# Mutating a nanobody against a DUF3467 domain-containing protein

Our target was a DUF3467 domain-containing protein from the Bacteroidota/Chlorobiota group.

Target sequence: MTLIEAERHENIVTVTTDTKKRMYAVIHLAVPAGFDPSDFDLTRVGAQSWTLTFDDATTAHRFKRLMDEAERLVAQESSKVAP

Starting nanobody, numbered sequentially: EVQLVESGGGVVQPGGSLRLSCAASGSIRNIEENAWYRQAPGKQRELVALIDDDGDTESADSVKGRFTISRVNAKDTVYLQMNSLRPEDTALYYCYMMQERRLRGSFYWGQGTLVTVSS

Every structure and binding effect described here came from a prediction model, not from laboratory measurement.

## Round 1: leucine 50 to tyrosine, aspartate 52 to alanine, tyrosine 96 to leucine

Basically, these mutations pushed predicted binding downward from the starting nanobody, which remained our working design. In CDR2, Leu50 had grazed the target's His28, and Asp52 had formed a salt bridge with its Lys21. Tyr96, in CDR3, had rested against that same histidine. The variant could not be placed reliably, but losing both a charge pair and an aromatic contact plausibly hurt.

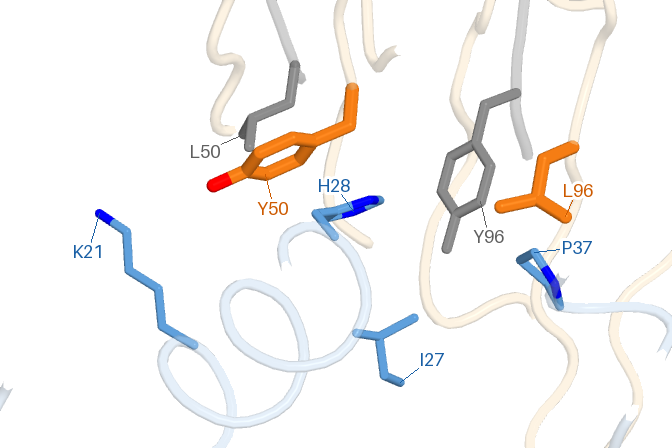
Leucine 50 to tyrosine and tyrosine 96 to leucine, with old side chains gray, new ones orange, and target residues including Lys21 and His28 blue. Here and below, any dashes link polar atoms that lie close in one sampled model; some don't hold up in repeat predictions, and the text doesn't count them.

## Round 2: leucine 103 to methionine, phenylalanine 107 to tyrosine

Predicted affinity fell sharply relative to the working design. In CDR3, Leu103 had leaned on the target's Arg44, their backbones hydrogen-bonded, while Phe107 had nestled among the target's Ile27, Pro37, Phe40 and Leu42. That greasy patch may have had little to offer a hydroxyl, though no dependable structure emerged to confirm it.

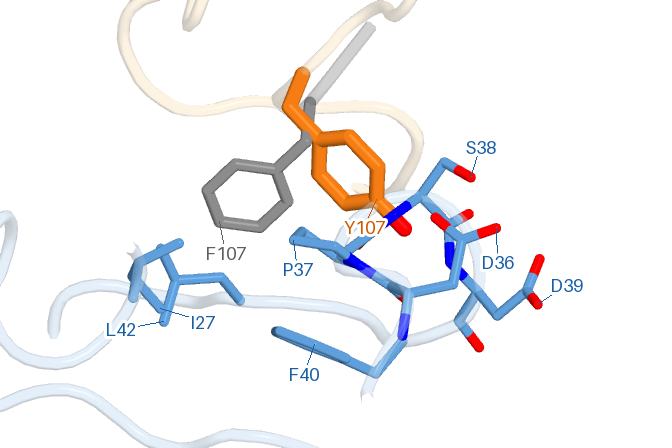
Phenylalanine 107 to tyrosine, overlaid on the earlier pose, near the target's Ile27, Pro37, Phe40 and Leu42.

## Round 3: glutamate 100 to tyrosine, leucine 103 to glutamate, phenylalanine 107 to leucine

This variant was predicted to bind far less strongly than the working design. Glu100, in CDR3, had paired with the target's Arg44, and tyrosine could not replace its charge. The nanobody also gave up Leu103's nonpolar side chain beside that arginine and Phe107's ring in the hydrophobic patch. With the binding mode uncertain, we could not apportion the loss.

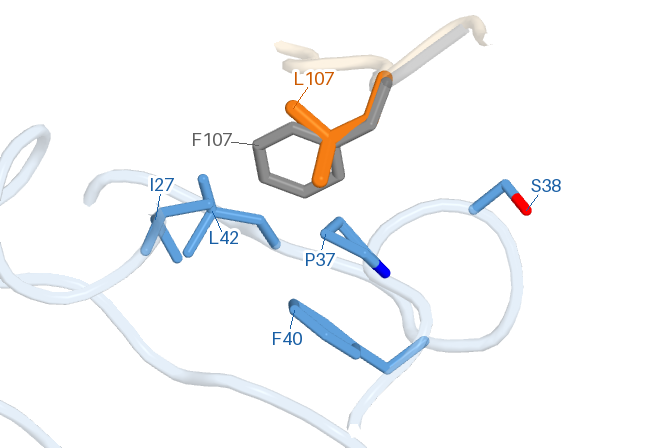
Phenylalanine 107 to leucine, overlaid on the earlier pose, near the target's Ile27, Pro37 and Leu42.

## Round 4: aspartate 52 to glutamate, tyrosine 96 to glutamine, arginine 104 to glutamine

When these mutations were modeled, the complex was greatly destabilized and had no well-defined arrangement. Arg104, in CDR3, had only brushed the target's Leu42 and Thr43. Glutamate kept Asp52's charge but added length, perhaps spoiling the fit to the target's Lys21, while glutamine removed the ring that Tyr96 had laid against the target's His28.

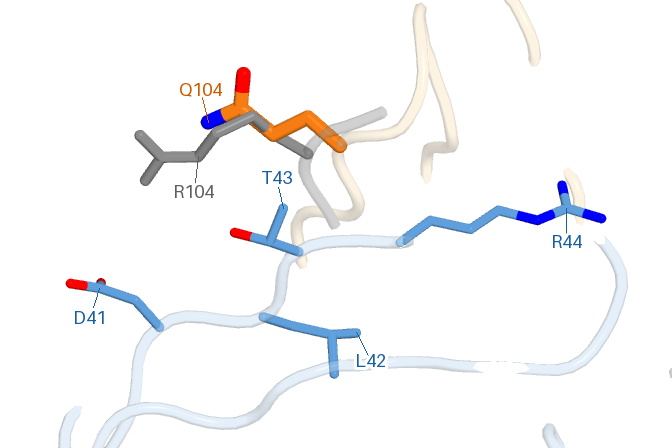
Arginine 104 to glutamine, beside the target's Asp41, Leu42, Thr43 and Arg44.

## Round 5: tyrosine 96 to glutamine, phenylalanine 107 to arginine

This pair drove predicted binding steeply downward, so the starting nanobody stayed our working design. Both its rings had covered target surface, Tyr96 at His28 and Phe107 at the hydrophobic patch. The model found no convincing placement for the variant, but burying arginine's charge among nonpolar residues would likely be costly.

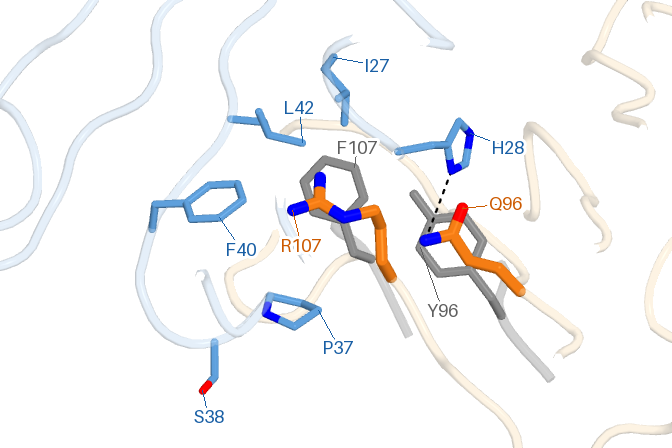
Tyrosine 96 to glutamine and phenylalanine 107 to arginine, near the target's Ile27, His28, Pro37 and Leu42.

## Round 6: aspartate 53 to glutamate, aspartate 56 to tyrosine, glycine 105 to asparagine

Predicted affinity rose substantially, and this became the working design. In CDR3, Asn105 kept glycine's backbone hydrogen bond to the target's Leu42 and added side-chain contact with it. In CDR2, position 53 made no lasting contact before or after, and Tyr56 traded a salt bridge with the target's Lys21 for a glancing touch. Glu100 also lost its packing against the target's Arg44. Filling the space beside glycine was a plausible benefit, but the three mutations shared the credit.

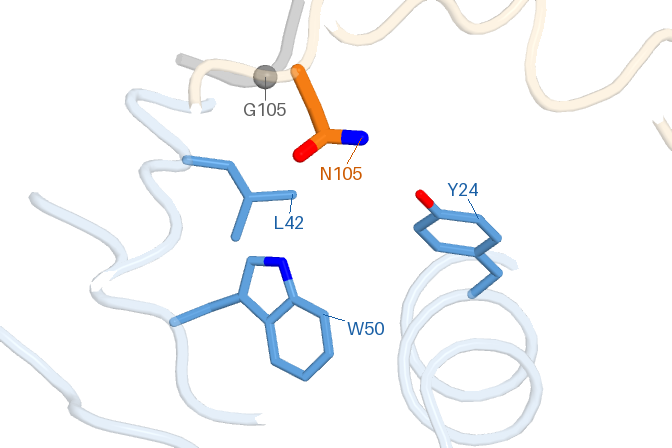
Glycine 105 to asparagine, near the target's Tyr24, Leu42 and Trp50.

## Round 7: glutamate 32 to valine, leucine 103 to glutamine, asparagine 105 to methionine

The variant was expected to bind less strongly than the working design. In CDR1, Val32 still touched the target's Tyr24, but lost glutamate's hydrogen bond to it and the salt bridge to the target's Lys20. Gln103 retained only the backbone bond to the target's Arg44. Met105 newly reached the target's Tyr24, and Met98 gained contact with its Ile27 and His28, yet the losses apparently outweighed this extra packing.

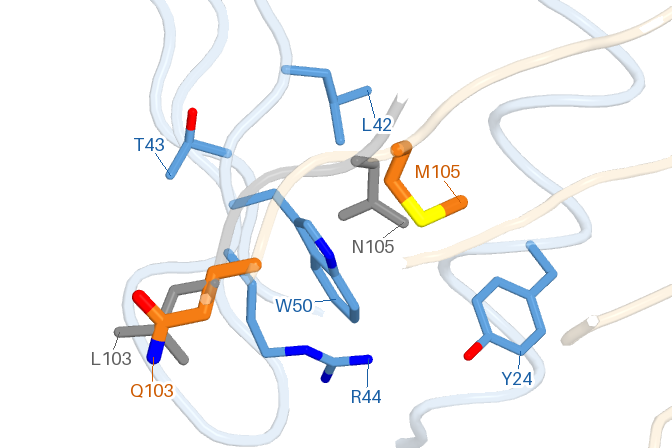
Asparagine 105 to methionine and leucine 103 to glutamine, near the target's Tyr24, Leu42 and Arg44.

## Round 8: glutamate 33 to glycine, leucine 103 to phenylalanine

Modeling these two showed a severely destabilized complex. Glu33, in CDR1, had lain against the target's Tyr24 and hydrogen-bonded to its His28, and glycine had no side chain for either job. Phe103 may also have been too bulky beside the target's Arg44, although the structure was too uncertain to tell.

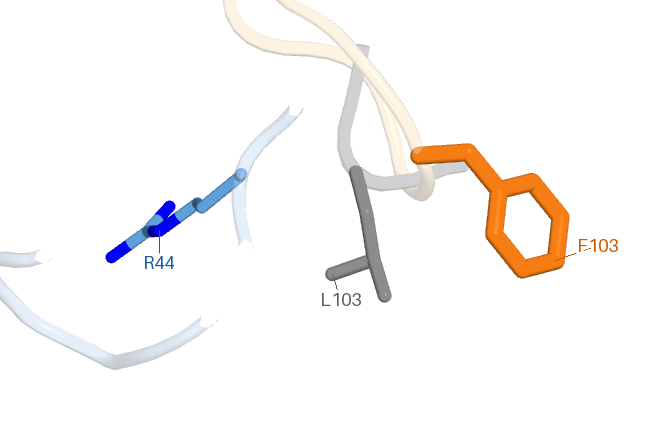
Leucine 103 to phenylalanine, beside the target's Arg44.

## Round 9: glutamate 100 to proline, phenylalanine 107 to serine

Together, these sent predicted binding far downward and left the docking unresolved. In the working design, Glu100 had formed salt bridges with the target's Lys20 and Arg44. Proline removed that charge and may have distorted CDR3, while small, polar serine was probably a poor cover for the hydrophobic patch under Phe107.

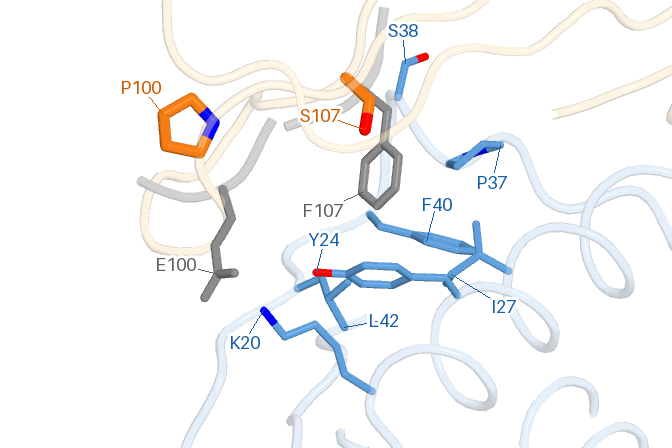
Glutamate 100 to proline and phenylalanine 107 to serine, overlaid on the earlier pose, near the target's Lys20, Tyr24, Pro37 and Leu42.

## Round 10: tyrosine 56 to aspartate, leucine 103 to isoleucine, arginine 104 to lysine

Computed affinity decreased against the working design, still that of round 6. Restoring Asp56 removed tyrosine's light touch on the target's Lys21 without recovering the original salt bridge. Ile103 kept leucine's interactions with the target's Arg44 and added its Thr43, while Lys104 preserved the salt bridge that arginine by then made with the target's Asp41. These modest changes did not explain the decline.

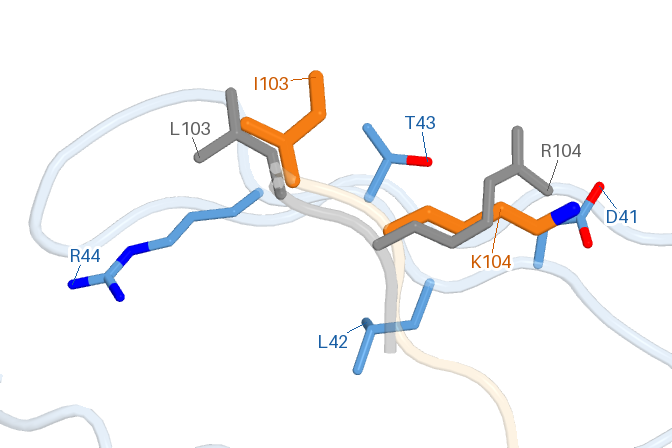
Leucine 103 to isoleucine and arginine 104 to lysine, along the target's Asp41, Leu42, Thr43 and Arg44.

## Round 11: asparagine 105 to tyrosine

This variant was predicted to bind more strongly and became the working design. Tyr105 kept asparagine's interactions with the target's Leu42, and also packed against and hydrogen-bonded to the target's Tyr24 and Trp50. Arg104 lost its salt bridge to the target's Asp41. The mutation came alone, so the gain was its own, probably because it spanned the gap between the target's helix and strands.

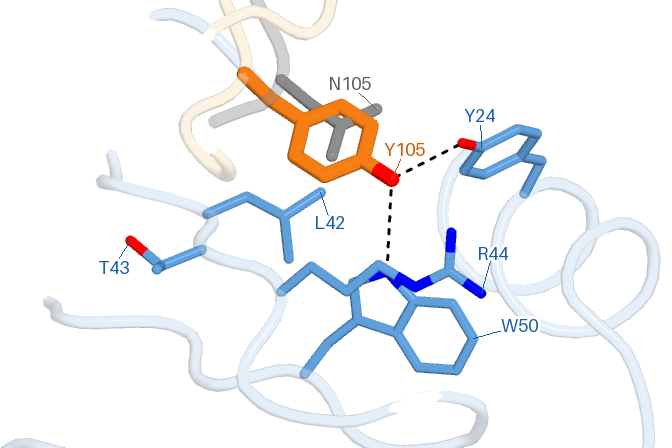
Asparagine 105 to tyrosine, among the target's Tyr24, Leu42 and Trp50.

## Round 12: tyrosine 105 to phenylalanine

When this mutation was modeled, the complex lost stability, so we kept tyrosine. Phe105 retained the backbone bond and the packing against the target's Tyr24, Leu42 and Trp50, and Arg104 regained its salt bridge. What vanished were the hydroxyl's hydrogen bonds, suggesting that an aromatic ring here benefited from that polar anchor.

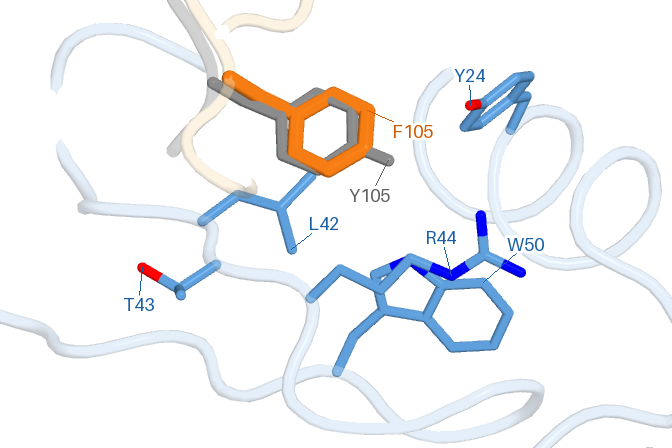
Tyrosine 105 to phenylalanine, among the target's Tyr24, Leu42 and Trp50.

## Round 13: tyrosine 105 to leucine, phenylalanine 107 to valine

Basically, this pair pushed predicted binding upward, giving a new working design. Leu105 gave up the target's Trp50 and the hydroxyl's bonds, but held its Tyr24 and Leu42, backbone bond included. Val107 touched the target's Pro37 and Ser38, where phenylalanine had touched Pro37 and Leu42.

Elsewhere, Glu33's packing shifted from the target's Tyr24 to its His28, Met98 reached its Ile27, and Glu100 gained a salt bridge with its Arg44. Two smaller hydrophobic side chains may have let the nanobody settle more snugly, though neither was tested alone.

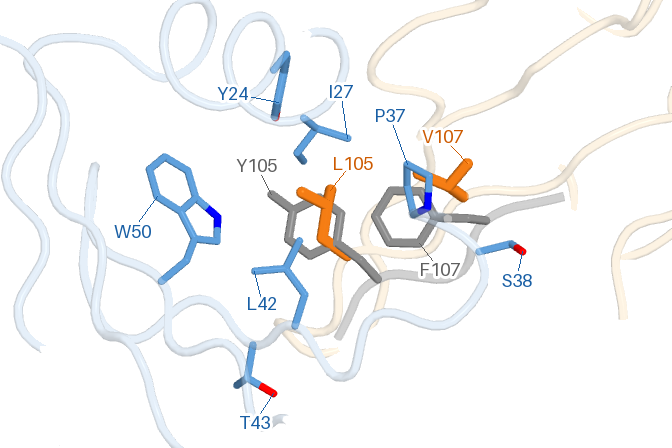
Tyrosine 105 to leucine and phenylalanine 107 to valine, near the target's Tyr24, Pro37, Ser38 and Leu42.

## Round 14: aspartate 52 to glutamate, leucine 105 to arginine

Predicted affinity dropped far below that of the working design, and no trustworthy complex emerged. Leu105 had sat against the target's Tyr24 and Leu42, and arginine brought a positive charge to this largely nonpolar spot, near the target's Lys20 and Arg44. Repulsion was plausible, but so was disruption of Asp52's salt bridge with the target's Lys21.

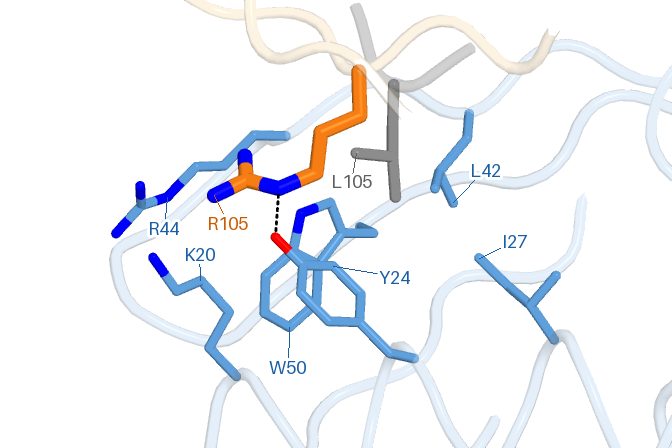
Leucine 105 to arginine, near the target's Lys20, Tyr24, Leu42 and Arg44.

## Round 15: aspartate 54 to glutamine, glutamate 100 to tryptophan, arginine 104 to valine

The model had this variant binding much more weakly than the working design. Gln54, in CDR2, lost aspartate's faint contact with the target's Lys21. Trp100 hydrogen-bonded to the target's Tyr24 and lay against its Arg44 and Trp50, but forfeited the salt bridge to Arg44. Val104 lost the bridge to the target's Asp41 and only skimmed its Leu42 and Thr43. The added bulk apparently could not compensate for the missing charge pairs.

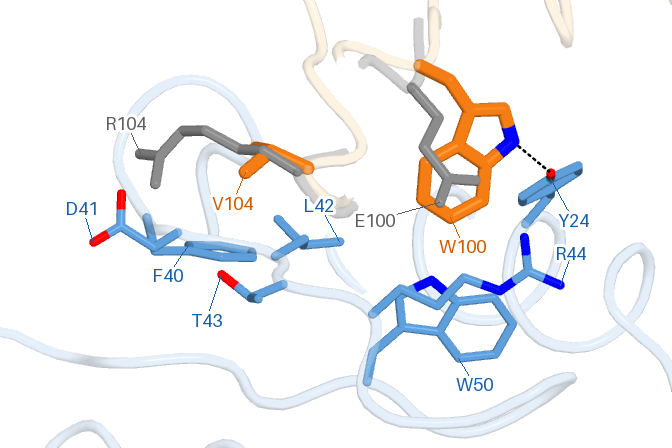
Glutamate 100 to tryptophan and arginine 104 to valine, near the target's Tyr24, Asp41, Arg44 and Trp50.

## Round 16: glutamate 53 to serine, leucine 105 to tyrosine, valine 107 to phenylalanine

Modeling these mutations gave a less stable complex than the working design. Glu53 had by then formed salt bridges with the target's Lys20 and Lys21, and serine reached neither. Tyr105 and Phe107 recovered their earlier contacts, but the neighboring gains of round 13 at Glu33, Met98 and Glu100 disappeared. Either the lost charge or the restored bulk could have been responsible.

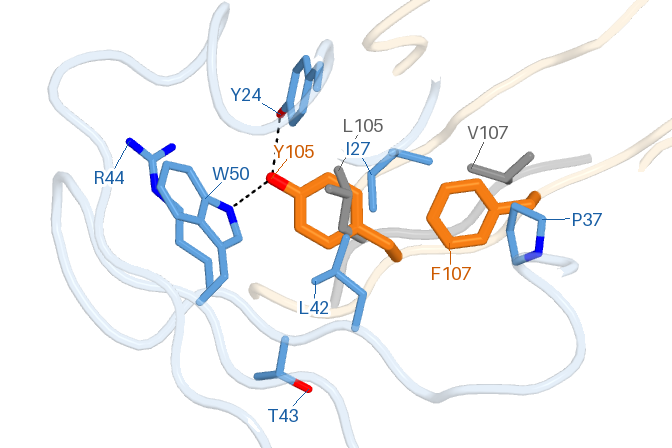
Leucine 105 to tyrosine and valine 107 to phenylalanine, near the target's Tyr24, Pro37, Leu42 and Trp50.

## What the predictions favored

The best design overall came from round 13 and carried Glu53, Tyr56, Leu105 and Val107. It had a confidently modeled interface and was predicted to bind far better than the starting nanobody.

Final sequence: EVQLVESGGGVVQPGGSLRLSCAASGSIRNIEENAWYRQAPGKQRELVALIDEDGYTESADSVKGRFTISRVNAKDTVYLQMNSLRPEDTALYYCYMMQERRLRLSVYWGQGTLVTVSS

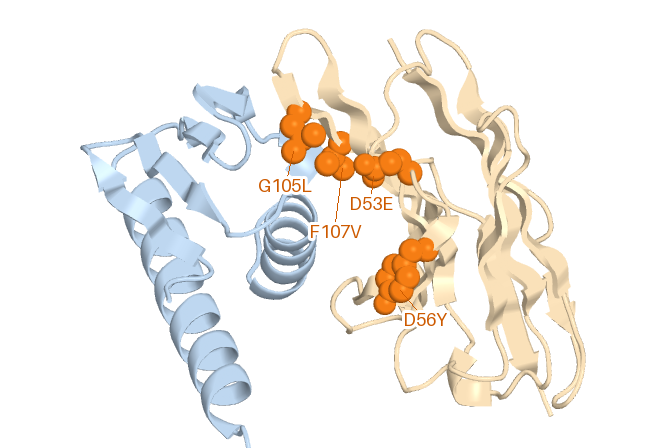
The final complex, with the target pale blue, the nanobody pale orange and side chains that differ from the start as orange spheres.

The predictions favored complementary charges: acidic nanobody residues at 32, 52 and 53 facing the target's Lys20 and Lys21, Glu100 facing its Arg44, and Arg104 facing its Asp41. They retained Glu33, Tyr37, Leu47 and Tyr96 around the target's His28, with Met98 covering its Tyr24 and Ile27. Framework Gln44 and Trp109 hydrogen-bonded to the target's Pro32 backbone and Asp36, respectively.

Along the target's strand, they favored backbone pairing from nanobody positions 103 and 105, with leucine kept at 103. Position 105 benefited from an uncharged side chain reaching the target's Tyr24 and Leu42: tyrosine worked beside Phe107, and leucine paired with compact, hydrophobic Val107 did better still.

The changes to avoid, judged mostly from combined mutations, were stripping charges from the final design's salt bridges, lengthening Asp52, removing Tyr96's ring, and placing arginine at 105 or a polar side chain at 107.